# Mutating a Nanobody Against a Proline-Rich Loop

The most distinctive residue of this site is a tryptophan. It opens a short loop on the target that runs tryptophan, serine, proline, leucine, leucine, proline: a mostly greasy stretch with a broad aromatic ring at its head. The target is a peptide ABC transporter substrate-binding protein from Cyanophyceae, possibly one domain of it, and the binder is a nanobody. Every pose described here is a computer model, and every verdict on binding is a prediction made from such models, not a measurement.

Target sequence: MTTSFLANAFQTPTPSVSSSTPAEITSSREPVRVVIFGSKTGVNSTILTLYKLGFAQVNEWSPLLPSSNPGEFMSILVRYILRT

Starting nanobody sequence: EVQLQASGGGFVQPGGSLRLSCAASGYTYSLRNVGWFRQAPGKEREFVSAIIDFGGVSTYYADSVKGRFTISRDNSKNTVYLQMNSLRAEDTATYYCAPALPQGDVFSADGYDYWGQGTQVTVSS

Folding the sequences together gives this model.
């Protein structure tokens, strides 16, 4: 029995709509990366806390990736902000 | 329901090469975060390689395949490839690809779901 969960399938839909958020299209935007470092449990718990506070959806974060410190993991969120 | 389908397997001599393909069956998604795993009979699925695109592209390889296998993505075809060079008998397995789950460990099969059918790779002299 296959699961009906499609988390990765909804991350980057094909751009075919007449509008994404207008602010995401401007050439004056730059990326900012938010990175959480910690244990697997600590990173995931923080993501859930940030979701409850309204900061980001859980599926906006990367899979758990190794950091440069042995035994430490990270997850990344990318936000686009306006340049001055 | 969407599953990633691996294809391109076959029989090859030691030292040979194969290129596997991974595509979503019957559904249009952007394949950004994909892992390759393999499973020999009687063994657990083991990590082979992953490609992760979050503000930049990162690639990961199991030590046993590093330097021999290359993972890549063709966005125009929405397909992830695994180029396998210098194949060895121990590379014989069914190869699977799957999307990485949010918050899932990139090296663990538990960090992936929507497994489709695998493709058989057999390396024999």
């Amino acid at each position: 029995m296959t699961t009906s969960f499609l988390a990765n399938a909804f991350q980057t839909p094909t751009p075919s709509v007449s509008s994404s958020t207008p602010a995401e299209i401007t050439s004056s935007r730059e990326p900012v990366r938010v990175v959480i470092f910690g244990s697997k449990t600590g990173v995931n718990s923080t993501i859930l806390t940030l979701y409850k506070l309204g900061f980001a959806q859980v599926n906006e974060w990367s899979p758990l990736l190794p950091s440069s410190n042995p035994g430490e993991f990270m997850s990344i969120l990318v936000r686009y902000i306006l340049r001055t | 329901e969407v599953q990633l389908q691996a294809s391109g397997g076959g029989f090859v001599q030691p030292g040979g090469s194969l290129r596997l393909s991974c595509a979503a069956s019957g559904y249009t998604y952007s394949l950004r975060n994909v892992g390759w795993f393999r499973q020999a009979p009687g063994k657990e699925r083991e990590f082979v390689s992953a490609i992760i695109d979050f503000g930049g592209v990162s690639t990961y390889y199991a030590d046993s395949v590093k330097g021999r296998f290359t993972i890549s993505r063709d966005n125009s075809k929405n397909t992830v490839y695994l180029q396998m060079n210098s194949l060895r008998a121990e590379d014989t397995a069914t190869y699977y690809c799957a999307p990485a789950l949010p918050q899932g460990d990139v090296f663990s099969a538990d960090g992936y779901d929507y497994w489709g059918q695998g493709t058989q790779v057999t390396v024999s002299s």

Residues are numbered sequentially along each chain, so the nanobody numbers do not follow an antibody scheme.

The tryptophan is Trp61, and its loop runs to Pro66. On one side lies a helical surface with Lys40, Asn44, Ile47 and Val58; on the other, strands carry Arg33, Phe73, Ile76 and Val78. The starting nanobody meets the loop with CDR2, where Ile52 and Phe54 lie against it, and with framework residue Tyr60, which rests on Leu65 and Pro66. CDR3 does the rest. Gln103 reaches the helices, Asp105 forms a salt bridge with Lys40, Phe107 covers Pro66, and the backbones of Gly104 and Val106 pair with the backbone of Leu64.

Each step below tries one mutation on the parent, meaning the best design so far.

## Tyr114Leu

Tyr114 sits late in the binder's CDR3 and has no lasting contact with the target. The mutation replaces an aromatic ring and its hydroxyl with a smaller, purely aliphatic side chain.

With Tyr114Leu in place, the target is predicted to be engaged about as well as by the parent. Leu114 makes no lasting contact either, although the modelled pose shifts. A residue that touches nothing on either side of the change probably has little direct say in binding. The parent stays as it was.

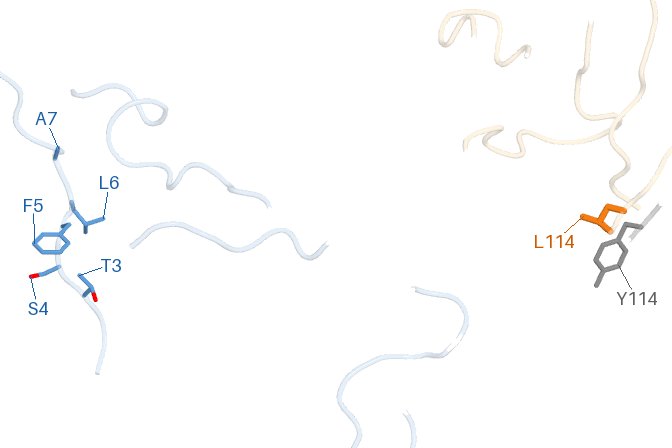
Close-up of Tyr114Leu, with the old side chain gray, the new one orange, and target residues Thr3, Ser4, Phe5, Leu6 and Ala7 blue. Only one of the repeated predictions is pictured each time, with dashes for its possible hydrogen bonds; some don't hold up in repeat predictions, and the text doesn't count them.

## Gln103Leu

Gln103 is at the heart of CDR3. Its backbone and its side chain each hydrogen-bond to the target's Asn44, and the side chain also lies against Ile47 and Val58. Leucine cannot make the side-chain hydrogen bond, but it is nonpolar, like much of what surrounds it.

The short version for Gln103Leu: likely better binding. The backbone hydrogen bond to Asn44 survives, the side-chain one goes, and Leu103 touches Leu48 as well as Asn44, Ile47 and Val58. The pose shifts, and the binder's Pro102 now meets Val58. A plausible reason is that a greasy side chain suits these greasy neighbours better than a polar amide does. Leu103 is carried forward in the new parent.

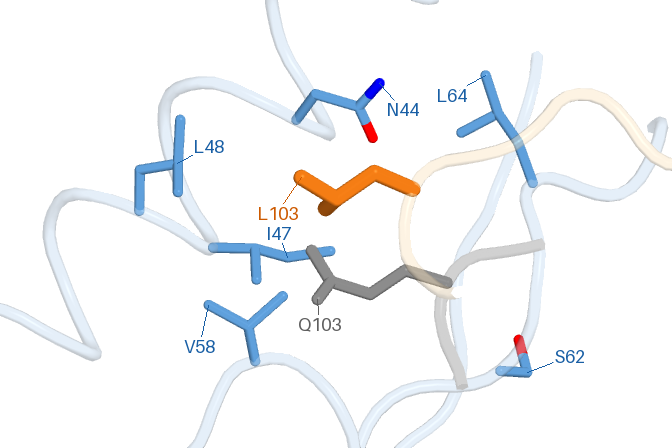
Close-up of Gln103Leu, with target residues Asn44, Ile47, Leu48, Val58, Ser62 and Leu64.

## Leu103Arg

The same position is now tested with a long, positively charged side chain. In the parent, Leu103 nestles among Asn44, Ile47, Leu48 and Val58 and keeps its backbone hydrogen bond to Asn44.

In silico, Leu103Arg should lower affinity for the target. Arg103 still touches Asn44, Ile47 and Val58, but its backbone now pairs with that of Ser62 instead of bonding to Asn44. The pose shifts: Phe54 gains Ile76 and gives up Glu60, while Pro102 loses Val58. The likely cost is placing a charge beside nonpolar residues that offer it no partner. The parent keeps Leu103.

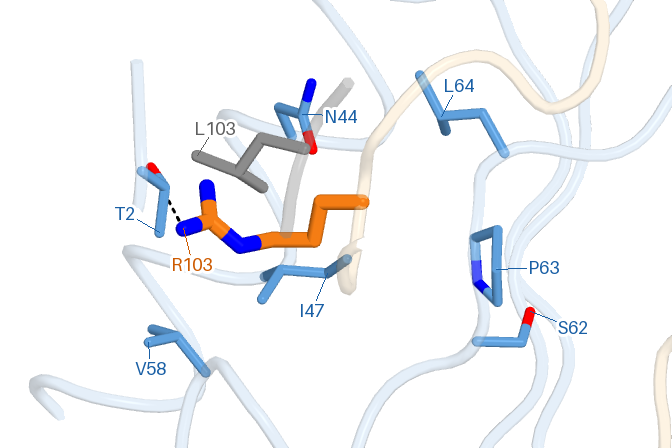
Close-up of Leu103Arg, with target residues Thr2, Asn44, Ile47, Val58, Ser62, Pro63 and Leu64.

## Leu103Phe

Phenylalanine keeps position 103 nonpolar but adds a bulky, flat ring. The leucine it replaces has the contacts just described, with Asn44, Ile47, Leu48 and Val58.

The Leu103Phe variant, set against the parent, is predicted to be a weaker binder of the target. The model does not settle on a dependable placement, so no new contacts can be read from it. Since phenylalanine is as greasy as the site seems to like, size is the likelier problem: the ring may be too large for the space leucine fills. Leu103 stays.

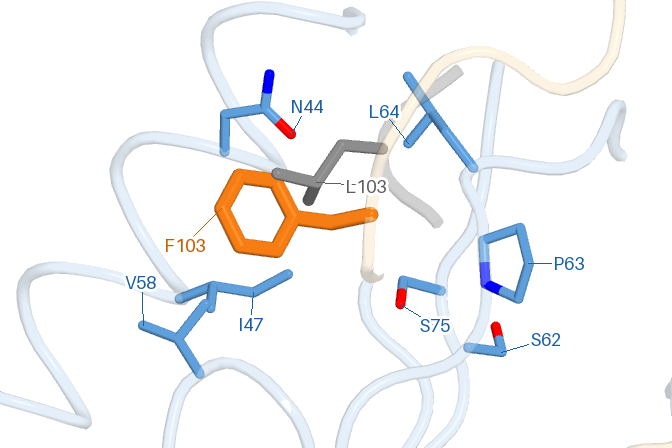
Close-up of Leu103Phe, with target residues Asn44, Ile47, Val58, Ser62, Pro63, Leu64 and Ser75.

## Asn33Tyr

Asn33 belongs to CDR1 and has no lasting contact with the target. Tyrosine is larger and aromatic, a side chain that often does well at antibody interfaces.

Assuming the binder acquires Asn33Tyr, the complex with the target is expected to be about as stable as before. The new ring does find the target, resting on Pro63. In the shifted pose, however, the binder's Phe54 leaves that same proline and turns to Ile76, Leu77 and Val78. One contact with Pro63 seems to replace another, which may be why the gain does not show. The parent is unchanged.

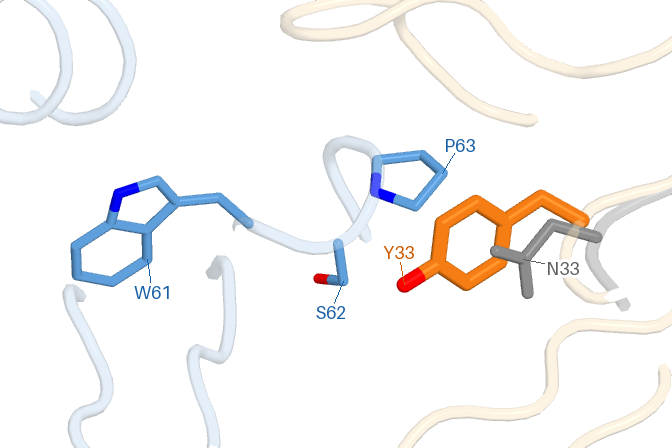
Close-up of Asn33Tyr, with the old binder laid onto the new pose and target residues Trp61, Ser62 and Pro63.

## Phe107Trp

Phe107, towards the far end of the CDR3 contact stretch, covers the target's Pro66. Tryptophan keeps the aromatic character but is the largest side chain available.

Judged against the parent, Phe107Trp is predicted to confer diminished binding to the target. No reliable pose emerges, so the fate of the Pro66 contact is unknown. Because aromaticity is retained, the added bulk is the natural suspect. Phe107 remains.

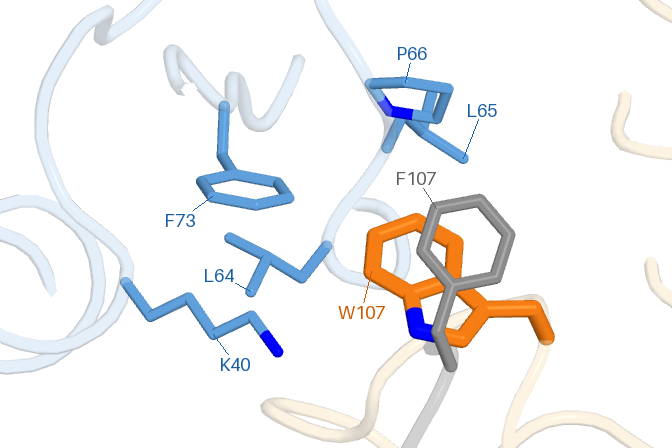
Close-up of Phe107Trp, with target residues Lys40, Leu64, Leu65, Pro66 and Phe73.

## Tyr29Glu

Tyr29 is in CDR1 and makes no lasting contact with the target. Glutamate removes the ring and brings a negative charge.

With Tyr29Glu in place, the target is predicted to be engaged about as well as by the parent. Glu29 now lies against Phe10, near the target's N-terminus, and in the shifted pose Phe54 reaches Ile76. An acid gains little from a nonpolar ring, so the new contact is probably weak. The parent stands.

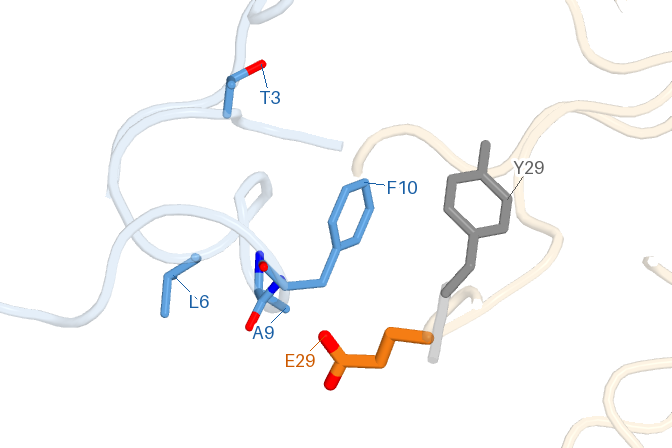
Close-up of Tyr29Glu, with target residues Thr3, Leu6, Ala9 and Phe10.

## Tyr27Thr

Tyr27, also in CDR1, has no lasting hold on the target. Threonine is much smaller and keeps a hydroxyl group.

The short version for Tyr27Thr: likely no change. The pose moves somewhat, but Thr27 makes no lasting contact either. The simplest inference is that this position lies outside the working interface. Tyr27 stays in the parent.

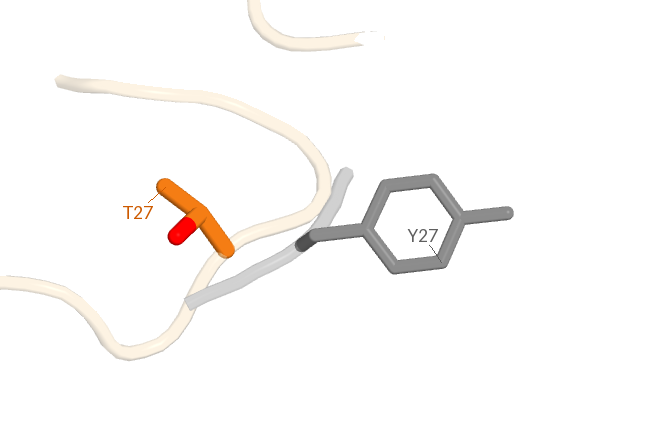
Close-up of Tyr27Thr, with the old binder laid onto the new pose and no target residue close enough to be drawn.

## Tyr29Arg

Position 29 in CDR1 is tried again, this time with a positive charge. As before, the parent's Tyr29 touches nothing lasting on the target.

In silico, Tyr29Arg should not alter affinity for the target. Arg29 finds no stable partner, while the pose shifts and Phe54 again picks up Ile76. With no acidic partner engaged, the charge has little to work with. The parent carries on with Tyr29.

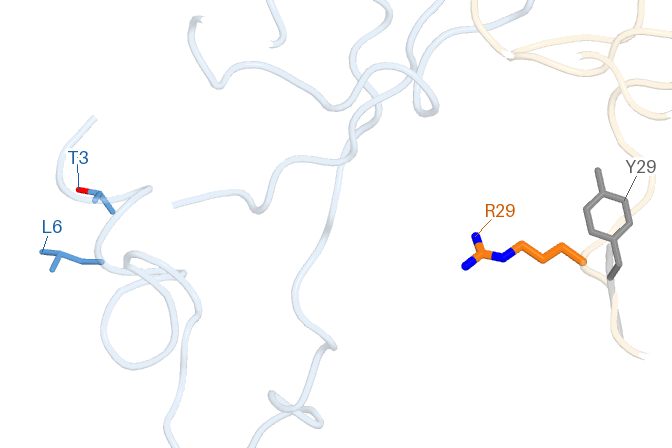
Close-up of Tyr29Arg, with target residues Thr3 and Leu6.

## Gly55Asp

Gly55 is in CDR2, next to Phe54. In the parent it only grazes the target's Arg33 and Val78. Aspartate adds a side chain with a negative charge, close to a positively charged arginine.

The Gly55Asp variant, set against the parent, is predicted to be an equivalent binder of the target. The expected salt bridge with Arg33 does form in the model, and Asp55 also rests against Arg33 and Val78. Yet the pose shifts: Phe54 trades Pro63 for Ile76, and Pro102 loses Val58. The new charge pair may simply be paying for contacts lost elsewhere. Gly55 stays.

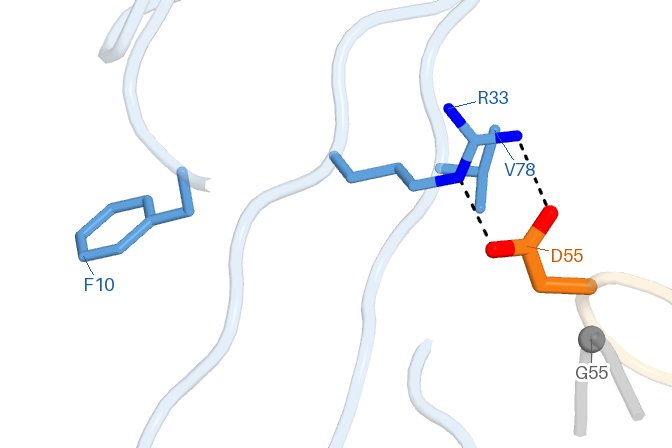
Close-up of Gly55Asp, with target residues Phe10, Arg33 and Val78.

## Tyr27Leu

Back in CDR1, Tyr27 still has no lasting contact with the target. Leucine tests whether a greasy, non-aromatic side chain can find something there.

Assuming the binder acquires Tyr27Leu, the complex with the target is expected to be about as stable as before. Leu27 makes no lasting contact, which agrees with the threonine result: what sits here seems to matter little. The parent is unchanged.

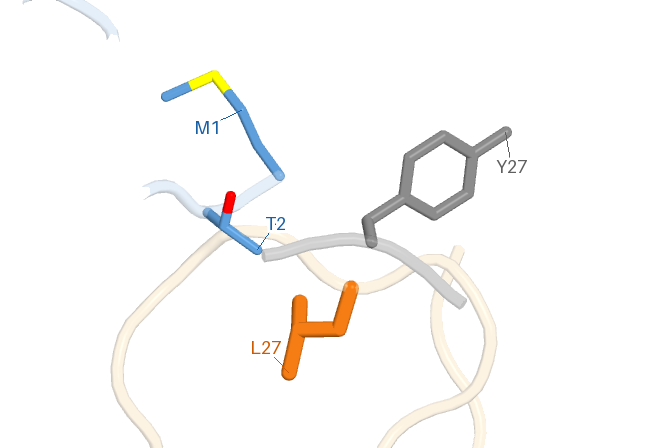
Close-up of Tyr27Leu, with target residues Met1 and Thr2.

## Gly104Phe

Gly104 follows Leu103 in CDR3. Having no side chain, it contributes through its backbone, which pairs with the backbone of the target's Leu64. Phenylalanine puts a large aromatic ring on that spot.

Judged against the parent, Gly104Phe is predicted to confer greatly improved binding to the target. The backbone pairing with Leu64 is kept, but the new ring itself shows no lasting contact. Around it, Asp105 now lies against Lys40 and Phe54 gains Ile76, while Phe54 loses Glu60 and Pro63, and Ala100 loses Pro63. These contacts do not explain so large an effect. One possibility is that replacing flexible glycine steadies the loop. Phe104 joins Leu103 in the new parent.

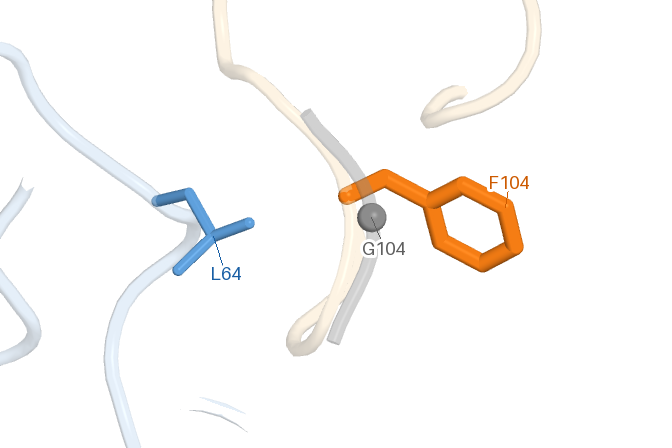
Close-up of Gly104Phe, with target residue Leu64.

## Pro99Leu

Pro99 is near the start of CDR3 and rests against the target's Phe10. Leucine is also nonpolar, but it lacks the ring that ties proline's side chain to its backbone.

With Pro99Leu in place, the target is predicted to be engaged far worse than by the parent. The model offers no trustworthy pose, so the new contacts are unknown. Greasiness is preserved, which suggests that proline's rigidity is what is missed. Pro99 stays.

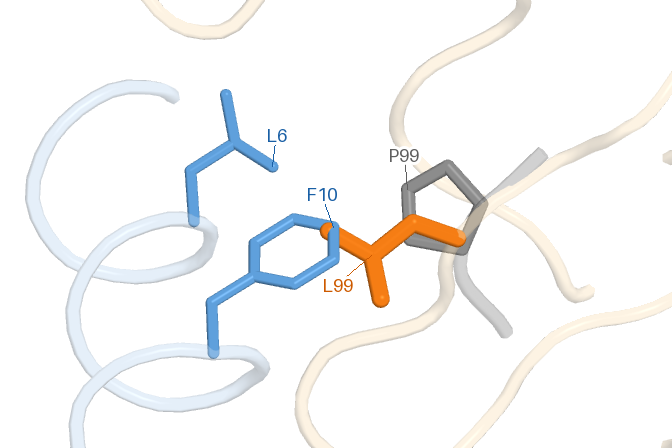
Close-up of Pro99Leu, with the variant laid onto the earlier design's pose and target residues Leu6 and Phe10.

## Phe54Thr

Phe54 is the large aromatic of CDR2. In the current parent its ring lies against Trp61, Ser62 and Ile76, and its backbone hydrogen-bonds to Arg33. Threonine is far smaller and partly polar.

The short version for Phe54Thr: likely better binding. This comes despite a shorter list of contacts, since Thr54 touches only Ile76 and the backbone bond to Arg33 is no longer seen. The pose shifts, and the binder's Val106 now reaches Pro63. Perhaps the smaller side chain lets the rest of the binder settle closer, though the contacts alone do not prove it. The new parent carries Thr54, Leu103 and Phe104.

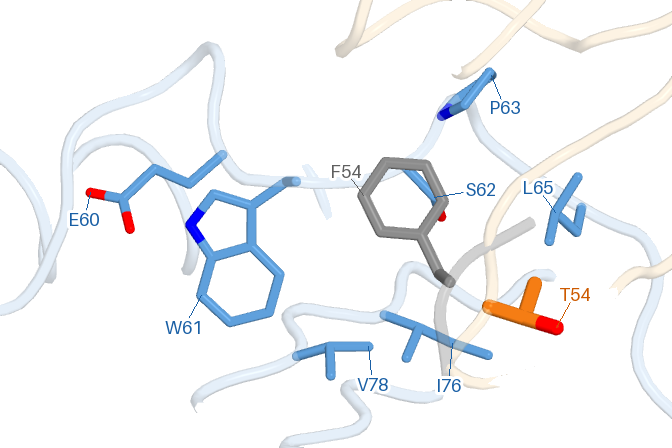
Close-up of Phe54Thr, with target residues Glu60, Trp61, Ser62, Pro63, Leu65, Ile76 and Val78.

## Ser108Asp

Ser108 sits in CDR3 just past Phe107 and has no lasting contact with the target. Aspartate introduces a negative charge.

In silico, Ser108Asp should not alter affinity for the target. Asp108 touches nothing lasting either, so the charge probably has no partner close enough to matter. The parent keeps Ser108.

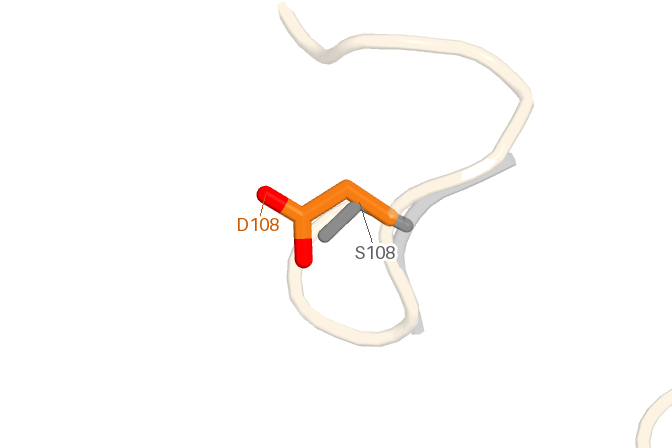
Close-up of Ser108Asp, with no target residue close enough to be drawn.

## Pro102Ile

Pro102 comes immediately before Leu103 in CDR3 and rests on the target's Val58. Isoleucine is nonpolar too, and bulkier, but its backbone is freer.

The Pro102Ile variant, set against the parent, is predicted to be a much weaker binder of the target. Again no dependable pose results, and the new contacts cannot be read. As the greasy character is kept, the loss may reflect proline's role in shaping the loop, or isoleucine's different shape. Pro102 stays.

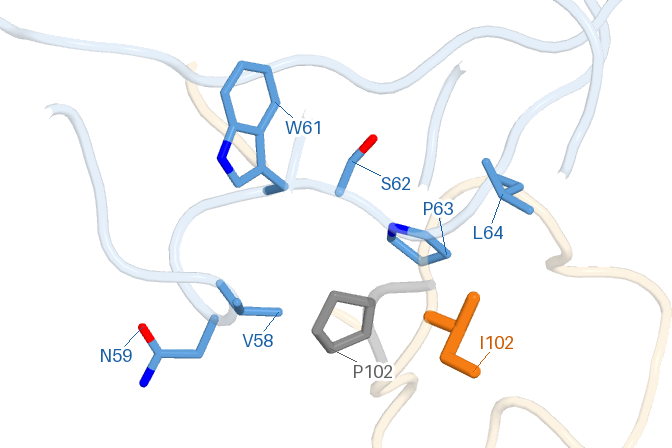
Close-up of Pro102Ile, with the variant laid onto the earlier design's pose and target residues Val58, Asn59, Trp61, Ser62, Pro63 and Leu64.

## Asp110Glu

Asp110 lies further along CDR3, without a lasting contact. Glutamate keeps the negative charge on a slightly longer side chain.

Assuming the binder acquires Asp110Glu, the complex with the target is expected to be about as stable as before. The pose shifts, but Glu110 gains no lasting contact. A like-for-like charge away from the interface gives little reason for change. The parent is unaltered.

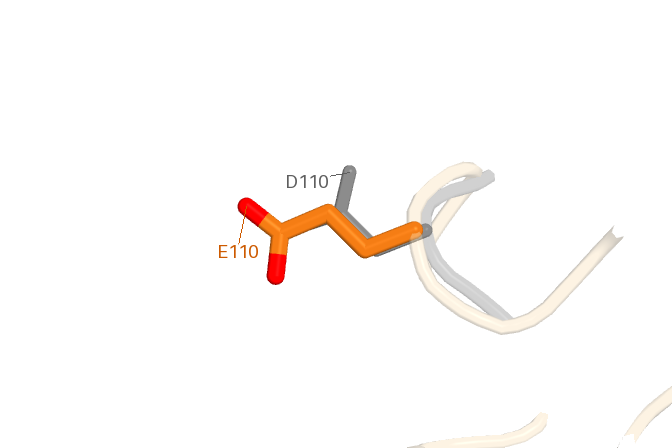
Close-up of Asp110Glu, with no target residue close enough to be drawn.

## Leu101Met

Leu101, in CDR3 just before Pro102, makes only a glancing contact with the target's Pro63. Methionine is similar in size, nonpolar and more flexible.

Judged against the parent, Leu101Met is predicted to confer no real change in binding to the target. Met101 has the same fleeting contact with Pro63, and in the shifted pose Pro102 also meets Trp61. Two such similar side chains at the margin would be expected to behave alike. Leu101 remains.

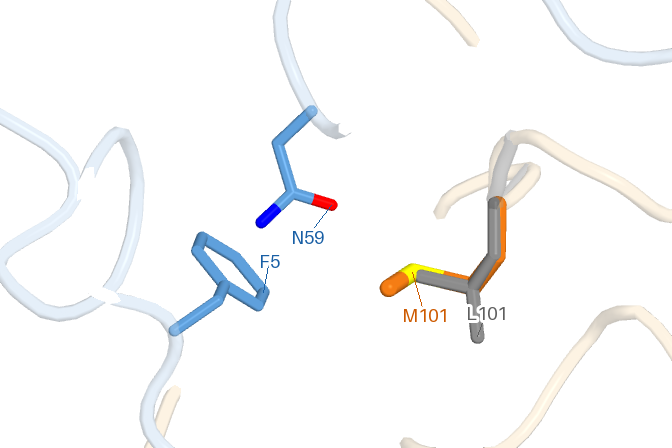
Close-up of Leu101Met, with the old binder laid onto the new pose and target residues Phe5 and Asn59.

## Phe107Leu

Phe107 still covers Pro66 in the current parent. Leucine is smaller than phenylalanine and has no aromatic ring.

With Phe107Leu in place, the target is predicted to be engaged about as well as by the parent. Leu107 loses its lasting contact, and in the shifted pose Asp105 gives up Lys40, salt bridge included, for Phe73, while Pro102 gains Asn59. Why such losses cost nothing is not clear from the contacts. Phe107 is retained.

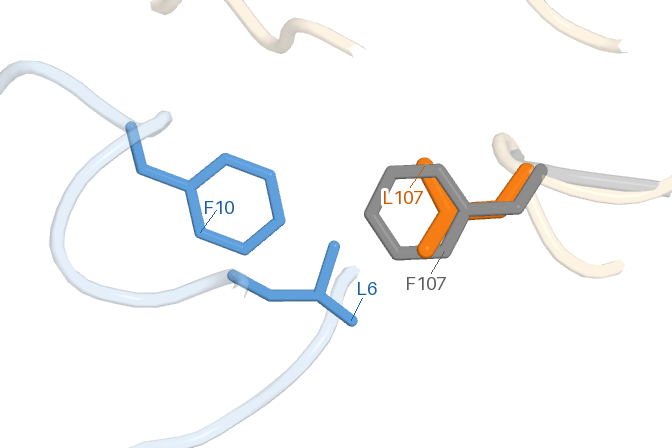
Close-up of Phe107Leu, with the old binder laid onto the new pose and target residues Leu6 and Phe10.

## The final design

The best design overall carries three mutations, Phe54Thr, Gln103Leu and Gly104Phe, and is predicted to bind far better than the starting nanobody.

Final nanobody sequence: EVQLQASGGGFVQPGGSLRLSCAASGYTYSLRNVGWFRQAPGKEREFVSAIIDTGGVSTYYADSVKGRFTISRDNSKNTVYLQMNSLRAEDTATYYCAPALPLFDVFSADGYDYWGQGTQVTVSS

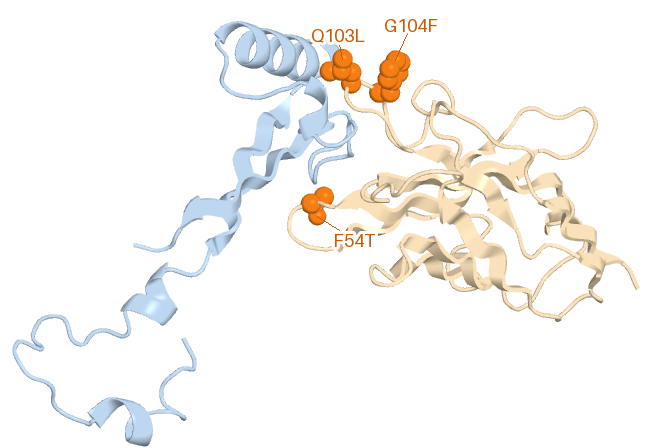
The whole final complex, with the target pale blue, the binder pale orange, and the side chains that differ from the start shown as orange spheres.

## What this target wants from a binder

The predictions favor a binder that works mainly through CDR3. Position 103 gives the clearest lesson: facing Asn44, Ile47 and Val58, it prefers a mid-sized greasy side chain. Leucine is predicted to beat glutamine, arginine and phenylalanine, so polarity, charge and excess bulk all look unwelcome.

At position 104, phenylalanine is strongly favored over glycine while the backbone pairing with Leu64 persists. The cause is uncertain, and no other side chain is tried. At position 54, beside Ile76, small threonine is favored over phenylalanine, a reminder that more contacts need not mean better predicted binding.

Pro99 and Pro102 look worth keeping, since the single replacement tried at each is predicted to be very costly. At position 107, near Pro66, phenylalanine and leucine appear interchangeable while tryptophan is disfavored, though the two replacements are tested in different parents.

Charge deserves caution. Asp105 pairs with Lys40, but that bridge disappears in Phe107Leu without a predicted penalty, and a new bridge from Asp55 to Arg33 brings no predicted gain. Ile52, Tyr60 and Val106 meet the Pro63 to Pro66 stretch in the final model, yet they are never mutated, so their importance is only inferred.

Positions 27, 29, 33, 101, 108, 110 and 114 tolerate the changes tried, with little predicted effect. The predictions favor putting effort into the centre of CDR3 and position 54, and avoiding oversized or charged side chains at position 103.